Target, a TolC family protein from Myroides odoratus (possibly a single domain of it): MVQTNIEKNRLIKVLSQANNDLVASKEKLKSAYSALLFAQKSFEADQLKYEYGKISLTELLLTQKDYFNSQGELIKAKYEYVYNKGVIRFYRTSIFFF

Starting minibinder: PLPRFRAAVRSMARSRRRSHGRLPPETVRRGLAQLFQLLVEEIAQSEVTDVDEIDRLTDEGKDQIIEVANL

Computed backbone of the complex, before any changes:
């Protein structure tokens, strides 16, 4: 009886932490998508400015680098969110993976 | 959407049906873990950016994994 209550409290803490990770990763995903949209628009604008001779190649390459980095960050954020969401579902359905 | 994941689900479902659900438990667990990892990787690398569509694809994929687990 006492041992079962201790085990229930440990599970509640694990699930609460997993839920916090899920919430945090969802917010990170929204932020990563917003950052990608901004970086994409900045890169597109700089492509035109470079074409018309208004900025240097160095300036264009910096915006291109930010755009590529934002694409990578979005991929990472999607991975984290989908993983966290799946882990919680499998705890609830008693499907465990190693 | 998710052609690699769907193909992997079909392959594992076929294998489980051929064995009449008698595959070794460790083989089944490893296969289910591989399906979950493939689901996550394929969604992450997809062009899908809308959170609601990501949620839908994730939930559908998890349901398919659970269905295979119950074969």
């Amino acid at each position: 009886m006492v041992q079962t209550n201790i085990e229930k409290n440990r599970l509640i803490k694990v699930l609460s932490q997993a839920n916090n990770d899920l919430v945090a990763s969802k917010e990170k995903l929204k932020s990563a998508y917003s950052a990608l949209l901004f970086a994409q628009k900045s890169f597109e604008a700089d492509q035109l400015k470079y074409e018309y001779g208004k900025i240097s190649l160095t300036e264009l390459l910096l915006t291109q680098k930010d755009y590529f980095n934002s694409q990578g960050e979005l991929i990472k954020a999607k991975y984290e969110y989908v993983y966290n969401k799946g882990v919680i579902r499998f705890y609830r359905t008693s499907i465990f993976f190693f | 959407p998710l052609p690699r994941f769907r193909a992997a689900v079909r392959s594992m479902a076929r294998s489980r049906r051929r064995s009449h659900g008698r595959l070794p438990p460790e083989t089944v667990r490893r296969g289910l873990a591989q399906l979950f990892q493939l689901l996550v990787e394929e969604i992450a690398q997809s062009e899908v950016t809308d959170v609601d569509e990501i949620d839908r694809l994730t939930d559908e994929g998890k349901d398919q994994i659970i269905e295979v687990a119950n074969l």

Nothing was measured experimentally; all structures and binding effects are computational predictions.

T49Q+I54T was predicted to weaken binding greatly relative to the starting design, the initial parent. Binder T49, in a loop, had rested against target Y33, and I54 in helix 3 against target K78 and Y81. The variant could not be placed reliably on the target. Threonine at 54 may have offered too little nonpolar surface, although the longer glutamine could also have contributed.

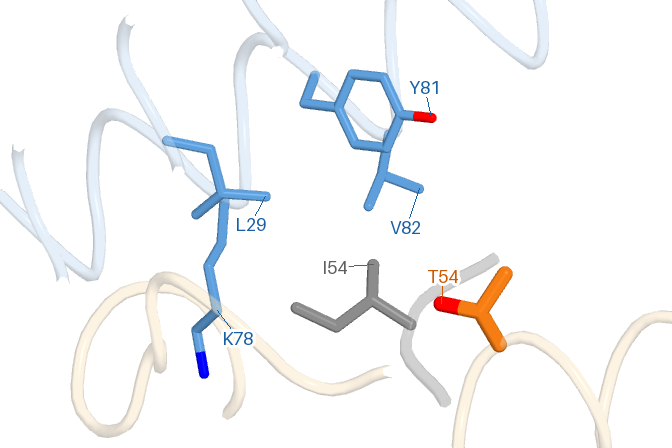
I54T overlaid on the parent's pose near target L29, K78, Y81 and V82, with the old side chain gray, the new one orange and target residues blue. Dashes in these pictures mark polar contacts in a single prediction; only those that persist from model to model count as bonds in the text.

Binding-wise, the V40I+S46E variant was predicted to be impaired. V40, in helix 2, had contacted target Y79, V82 and Y83, whereas I40 kept only the latter two. The loop residue at 46 exchanged a backbone hydrogen bond to target K78 for a salt bridge with K85. The binder also sat differently, so the new charge pair probably came at the expense of the original fit.

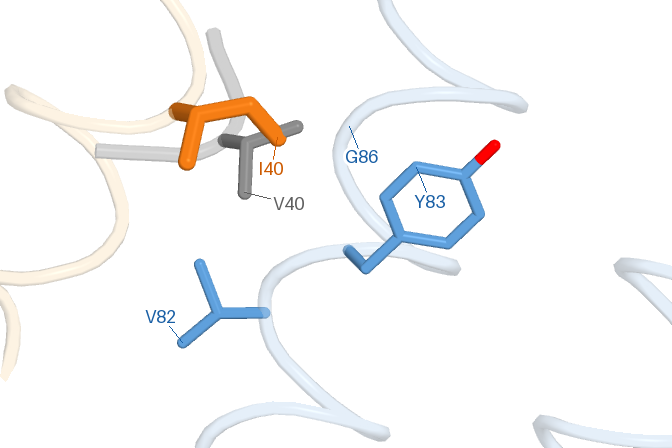
V40I near target V82, Y83 and G86, with the parent overlaid on the variant's pose.

The predicted affinity of D55Y+I65N was severely compromised. In helix 3, D55 had hydrogen-bonded to target Y81 and formed a salt bridge with K85, while I65 lay against target F90. No dependable complex emerged. Tyrosine could not supply the negative charge and asparagine was a polar partner for an aromatic ring, so either mutation was a plausible cause.

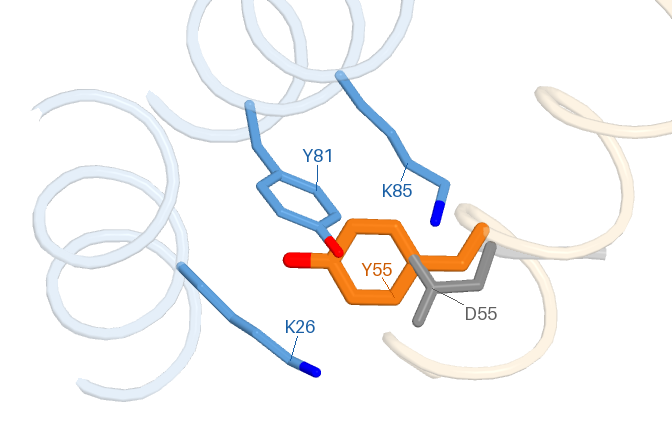
D55Y overlaid on the parent's pose near target K26, Y81 and K85.

With V40E+I66L, the binder was expected to grip the target more loosely than the parent did. E40 kept valine's neighbors and added a hydrogen bond to target Y79. However, I66 in helix 3 had reached target R89, F90, T93 and I95, and L66 reached only F90. Binder L32 and A33 also lost target F97, and F36 lost Y83. The thinner nonpolar contact apparently outweighed the new hydrogen bond.

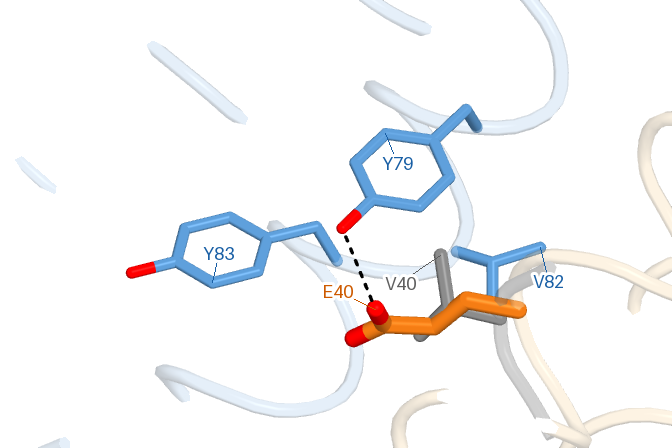
V40E beside target Y79, V82 and Y83.

Modelled binding was heavily compromised by F36L+A69E. The F36 ring in helix 2 had spanned target Y83, G86, F90 and F97, but leucine met only G86. E69, replacing a marginal alanine in helix 3, formed a salt bridge with target R89, and binder T49 gained target L74. Meanwhile, binder L32 and A33 lost F97, and D55 no longer lay snugly against K85. The charge pair seemed a poor exchange for the aromatic cluster.

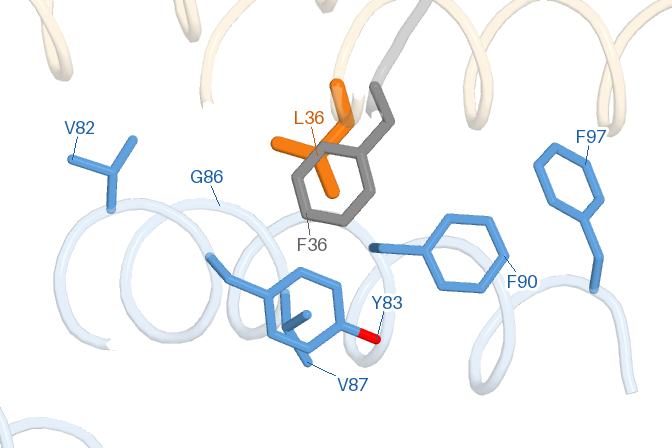
F36L among target V82, Y83, G86, V87, F90 and F97.

For F36L+D55E, the interface was computed to bind far worse. L36 reached target G86 and F97 but again missed Y83 and F90. E55 formed salt bridges with target K26 and K85 while giving up Y81, and other contacts shifted in both directions. Two large losses sharing F36L suggested that the site needed the broad ring, which could lie close over side-chain-free G86, though F36L was never tested alone.

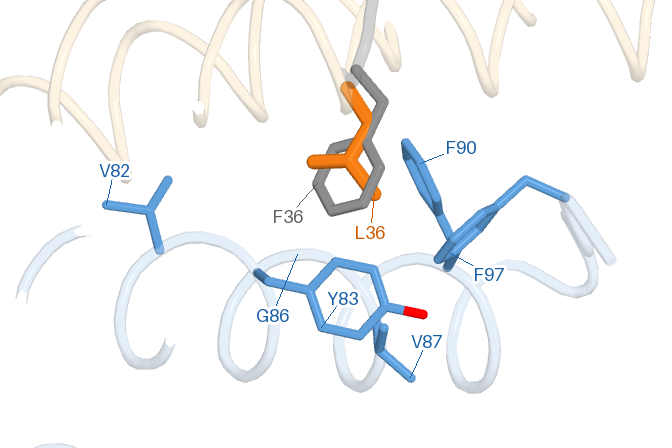
F36L and the surrounding target residues V82, Y83, G86, V87, F90 and F97.

F36I+A44M sharply weakened predicted binding. A44, in helix 2, had sat against target K78 and Y79, with its backbone hydrogen-bonded to K78. The variant's position on the target was too uncertain to read new contacts. Isoleucine probably could not cover the area of the F36 ring, and methionine may have crowded the close approach at 44.

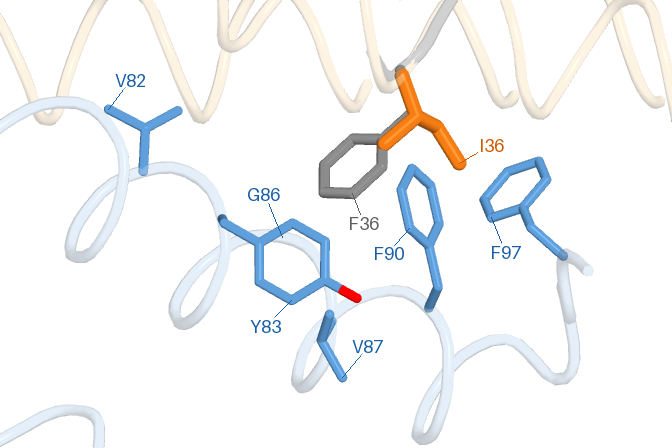
F36I overlaid on the parent's pose among target V82, Y83, G86, V87, F90 and F97.

In binding terms, E41K+I43M was predicted to be essentially unchanged, and it was not kept. Both positions lay in helix 2. Residue 41 only grazed target Y79 with either charge. M43 preserved the contact with target V82 and the backbone hydrogen bond to K78, which required no particular side chain. This likely explained the tolerance, despite small contact shifts in helix 3.

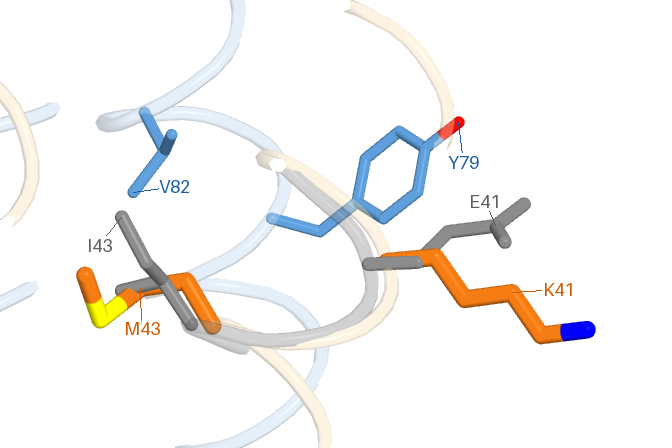
I43M and E41K near target Y79 and V82.

Predicted affinity for L39M+V51I was improved. In helix 3, V51 had contacted only target L29, while the slightly larger isoleucine also reached K26 and Y81. In helix 2, L39 had made no consistent target contact, and M39 merely brushed V82. The wider coverage at 51 was the more visible explanation, but the mutations were not separated. This variant became the parent.

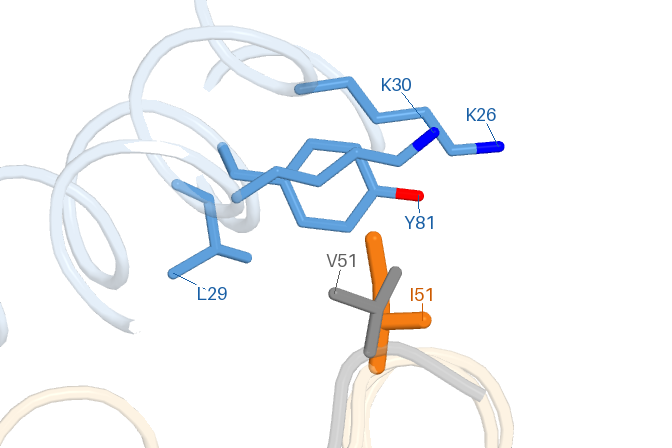
V51I near target K26, L29, K30 and Y81.

Once V40L+A69F was made, the modelled grip was much looser than the parent's. L40 still contacted target Y79, V82 and Y83, while F69 found no lasting partner where alanine had skimmed target I95. Elsewhere, binder A33 lost target F97, A44 lost its snug fit against K78, and K62 lost its hydrogen bond to the K85 backbone. The added bulk may have unsettled both helices without supplying new contacts.

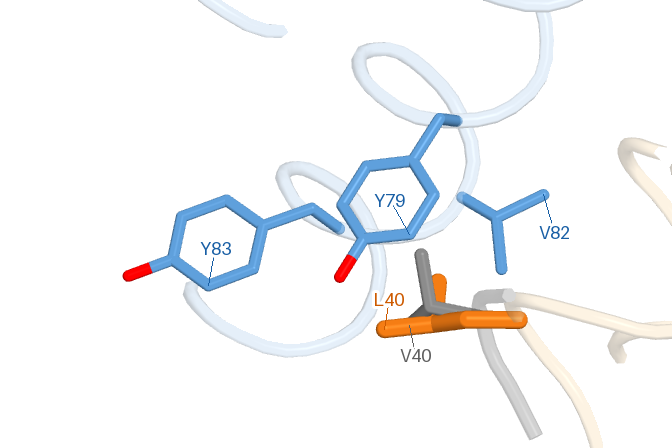
V40L beside target Y79, V82 and Y83.

V40F+A69M would probably have compromised binding severely, according to the prediction. No trustworthy binding arrangement was found. A rigid phenyl ring may have fitted poorly where valine had nestled among target Y79, V82 and Y83. Position 69, at the margin near target I95, was also enlarged again, so the cause remained ambiguous.

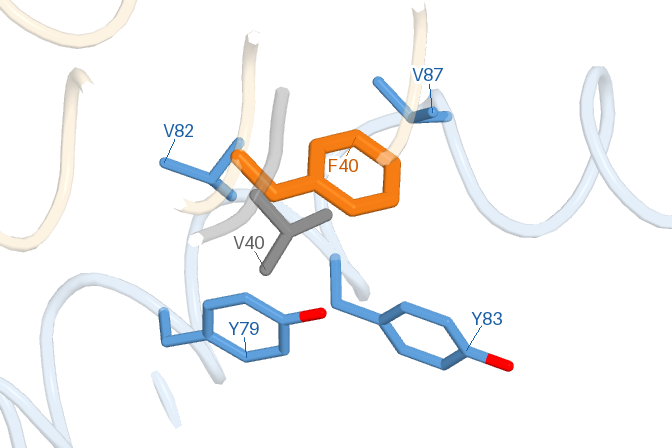
V40F near target Y79, V82, Y83 and V87.

The A44L+D55L interface was predicted to bind far worse. The model did not settle on a clear complex. Leucine at 44 added bulk where the binder backbone approached target K78, and leucine at 55 could neither hydrogen-bond to target Y81 nor pair with K85. Both plausibly counted against the variant.

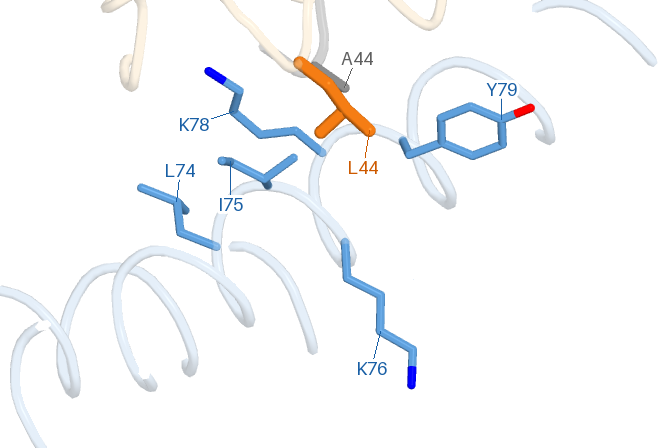
A44L overlaid on the parent's pose near target L74, I75, K76, K78 and Y79.

E41A+K62V strengthened predicted binding. Residue 41 remained at the fringe of target Y79. In helix 3, K62 had contacted target G86, R89 and F90 and hydrogen-bonded to the K85 backbone, but it also held a positive charge near R89. V62 kept only R89 and F90. Binder D59 gained a salt bridge with R89 and binder R29 reached target F97, although I66 lost I95. Relief of charge repulsion was a likely reason for the gain, with a contribution from E41A not excluded. Both mutations were carried into the new parent.

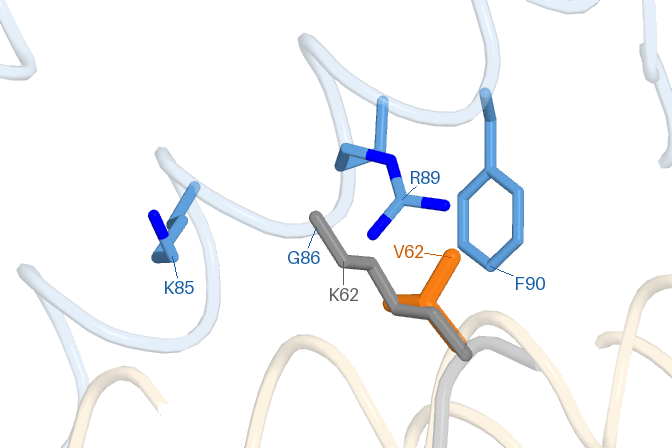
K62V near target K85, G86, R89 and F90.

Binding-wise, D59E+D63A was computed to be about the same, so the parent stayed. In helix 3, D59 had formed salt bridges with target K85 and R89, and D63 with R89. E59 kept the R89 pairing and lay along K85, A63 made no regular contact, and binder I66 regained target I95. One acidic partner for R89 appeared sufficient in this setting.

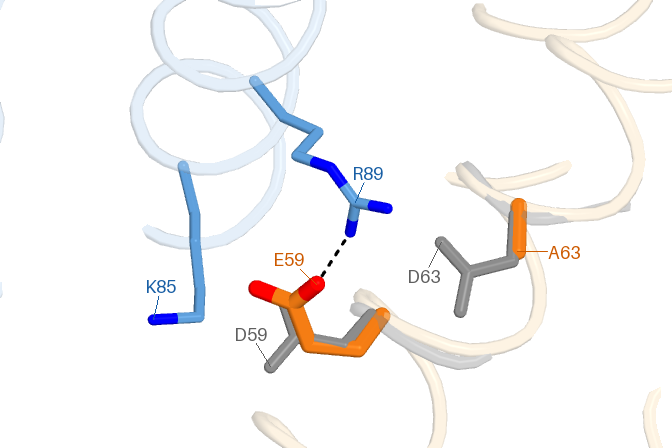
D59E and D63A near target K85 and R89.

The expected affinity of I51V+V62L was essentially unaltered, and the variant was set aside. V51 kept target K26 and L29 but lost Y81, while L62 added G86 to the R89 and F90 contacts. Among other shifts, binder D55 gained a salt bridge with target K26 and F36 lost V87. Either the gains offset the losses, or isoleucine at 51 mattered less than its contacts had suggested.

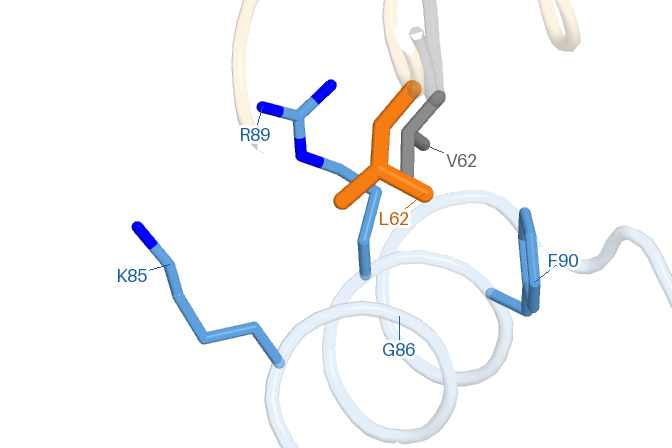
V62L near target K85, G86, R89 and F90.

With D55K+T58Y in place, the binder was predicted to hold the target far more loosely than the parent did. The variant had no well-defined position on the target. Lysine at 55 replaced the acidic partner of target K85 with a like charge. One turn along helix 3, compact T58 had fitted against target V82 and K85, where tyrosine may have lacked room.

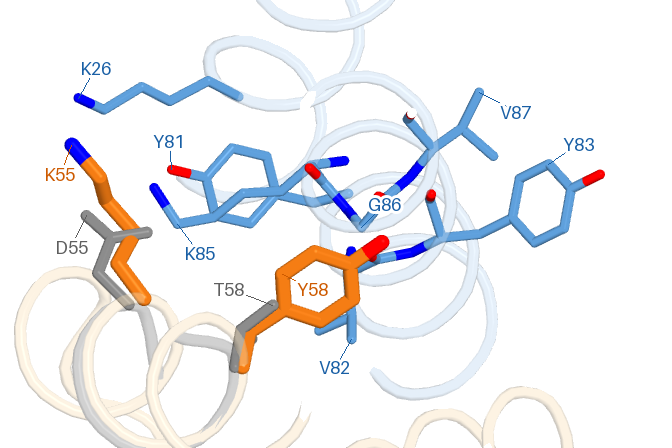
T58Y and D55K overlaid on the parent's pose near target K26, Y81, V82, Y83, K85, G86 and V87.

V40R+V62L left modelled binding largely untouched and was not adopted. R40 retained target Y79, V82 and Y83, perhaps through its flexible aliphatic stem, and L62 again added G86. Binder I66 gained target R89 and I95, A69 gained I95, and F36 lost V87. Size alone therefore could not explain the earlier losses involving position 40, where side-chain shape or the accompanying mutations may have mattered.

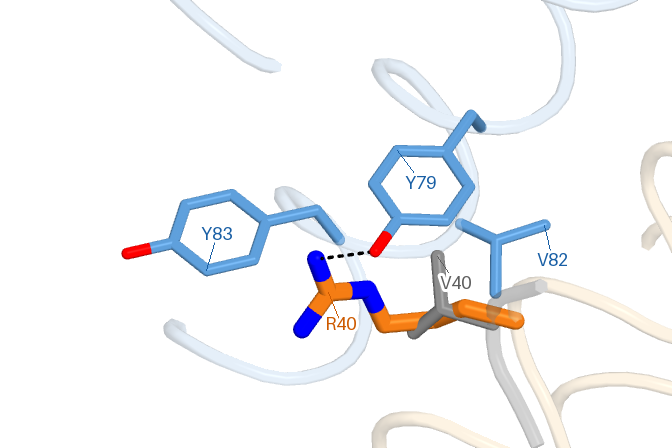
V40R beside target Y79, V82 and Y83.

For M39I+A44L, the interface was expected to bind worse, and the parent was retained. I39 lost methionine's faint contact with target V82. L44 added target I75 to K78 and Y79, but the backbone hydrogen bond to K78 disappeared. Binder Q37 also lost its hydrogen bond to Y79, V40 lost Y83 and F36 lost V87, despite some gains in helix 3. Leucine may have propped helix 2 away from the target, consistent with the losses in the other variants that enlarged A44.

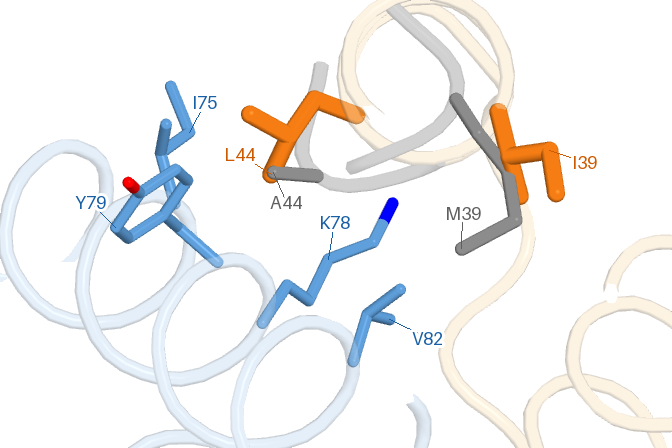
A44L and M39I near target I75, K78, Y79 and V82.

The best design carried L39M+E41A+V51I+K62V and was predicted to bind far better than the start, with a confidently modelled interface.

Final sequence: PLPRFRAAVRSMARSRRRSHGRLPPETVRRGLAQLFQLMVAEIAQSEVTDIDEIDRLTDEGVDQIIEVANL

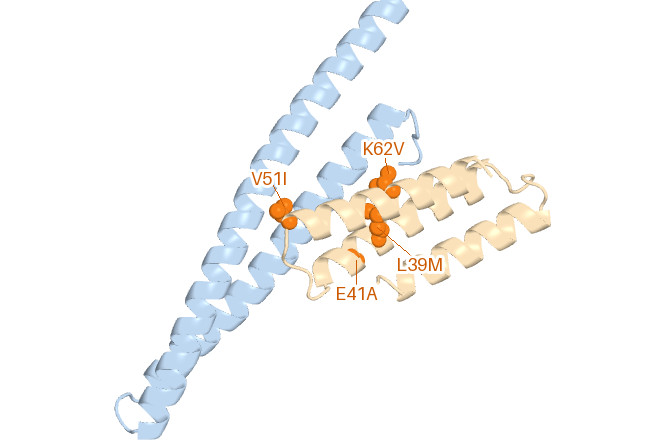
The whole final complex, with the target pale blue, the binder pale orange and side chains that differ from the start as orange spheres.

Although mutations were always tested in pairs, the predictions favored a consistent pattern. Binder helix 2 did best with phenylalanine at 36, covering target Y83, G86, F90 and F97, with L32 and A33 supporting it at F97. Valine suited position 40, with arginine tolerated alongside V62L. A small alanine was favored at 44, where the backbone joined those of 43, 46 and 48 in hydrogen-bonding to target K78.

Helix 3 did best with branched nonpolar residues at 51 and 54 near target L29 and Y81, and at 65 and 66 against F90. The predictions also favored aspartate at 55 for Y81 and K85, compact threonine at 58, an acid at 59 for R89, and valine or leucine at 62. Position 41 and the acid at 63 appeared less important. They disfavored replacing the ring at 36 or the aspartate at 55, enlarging 44, 58 or 69, placing lysine beside target K85 or R89, and trading nonpolar contact for an extra salt bridge.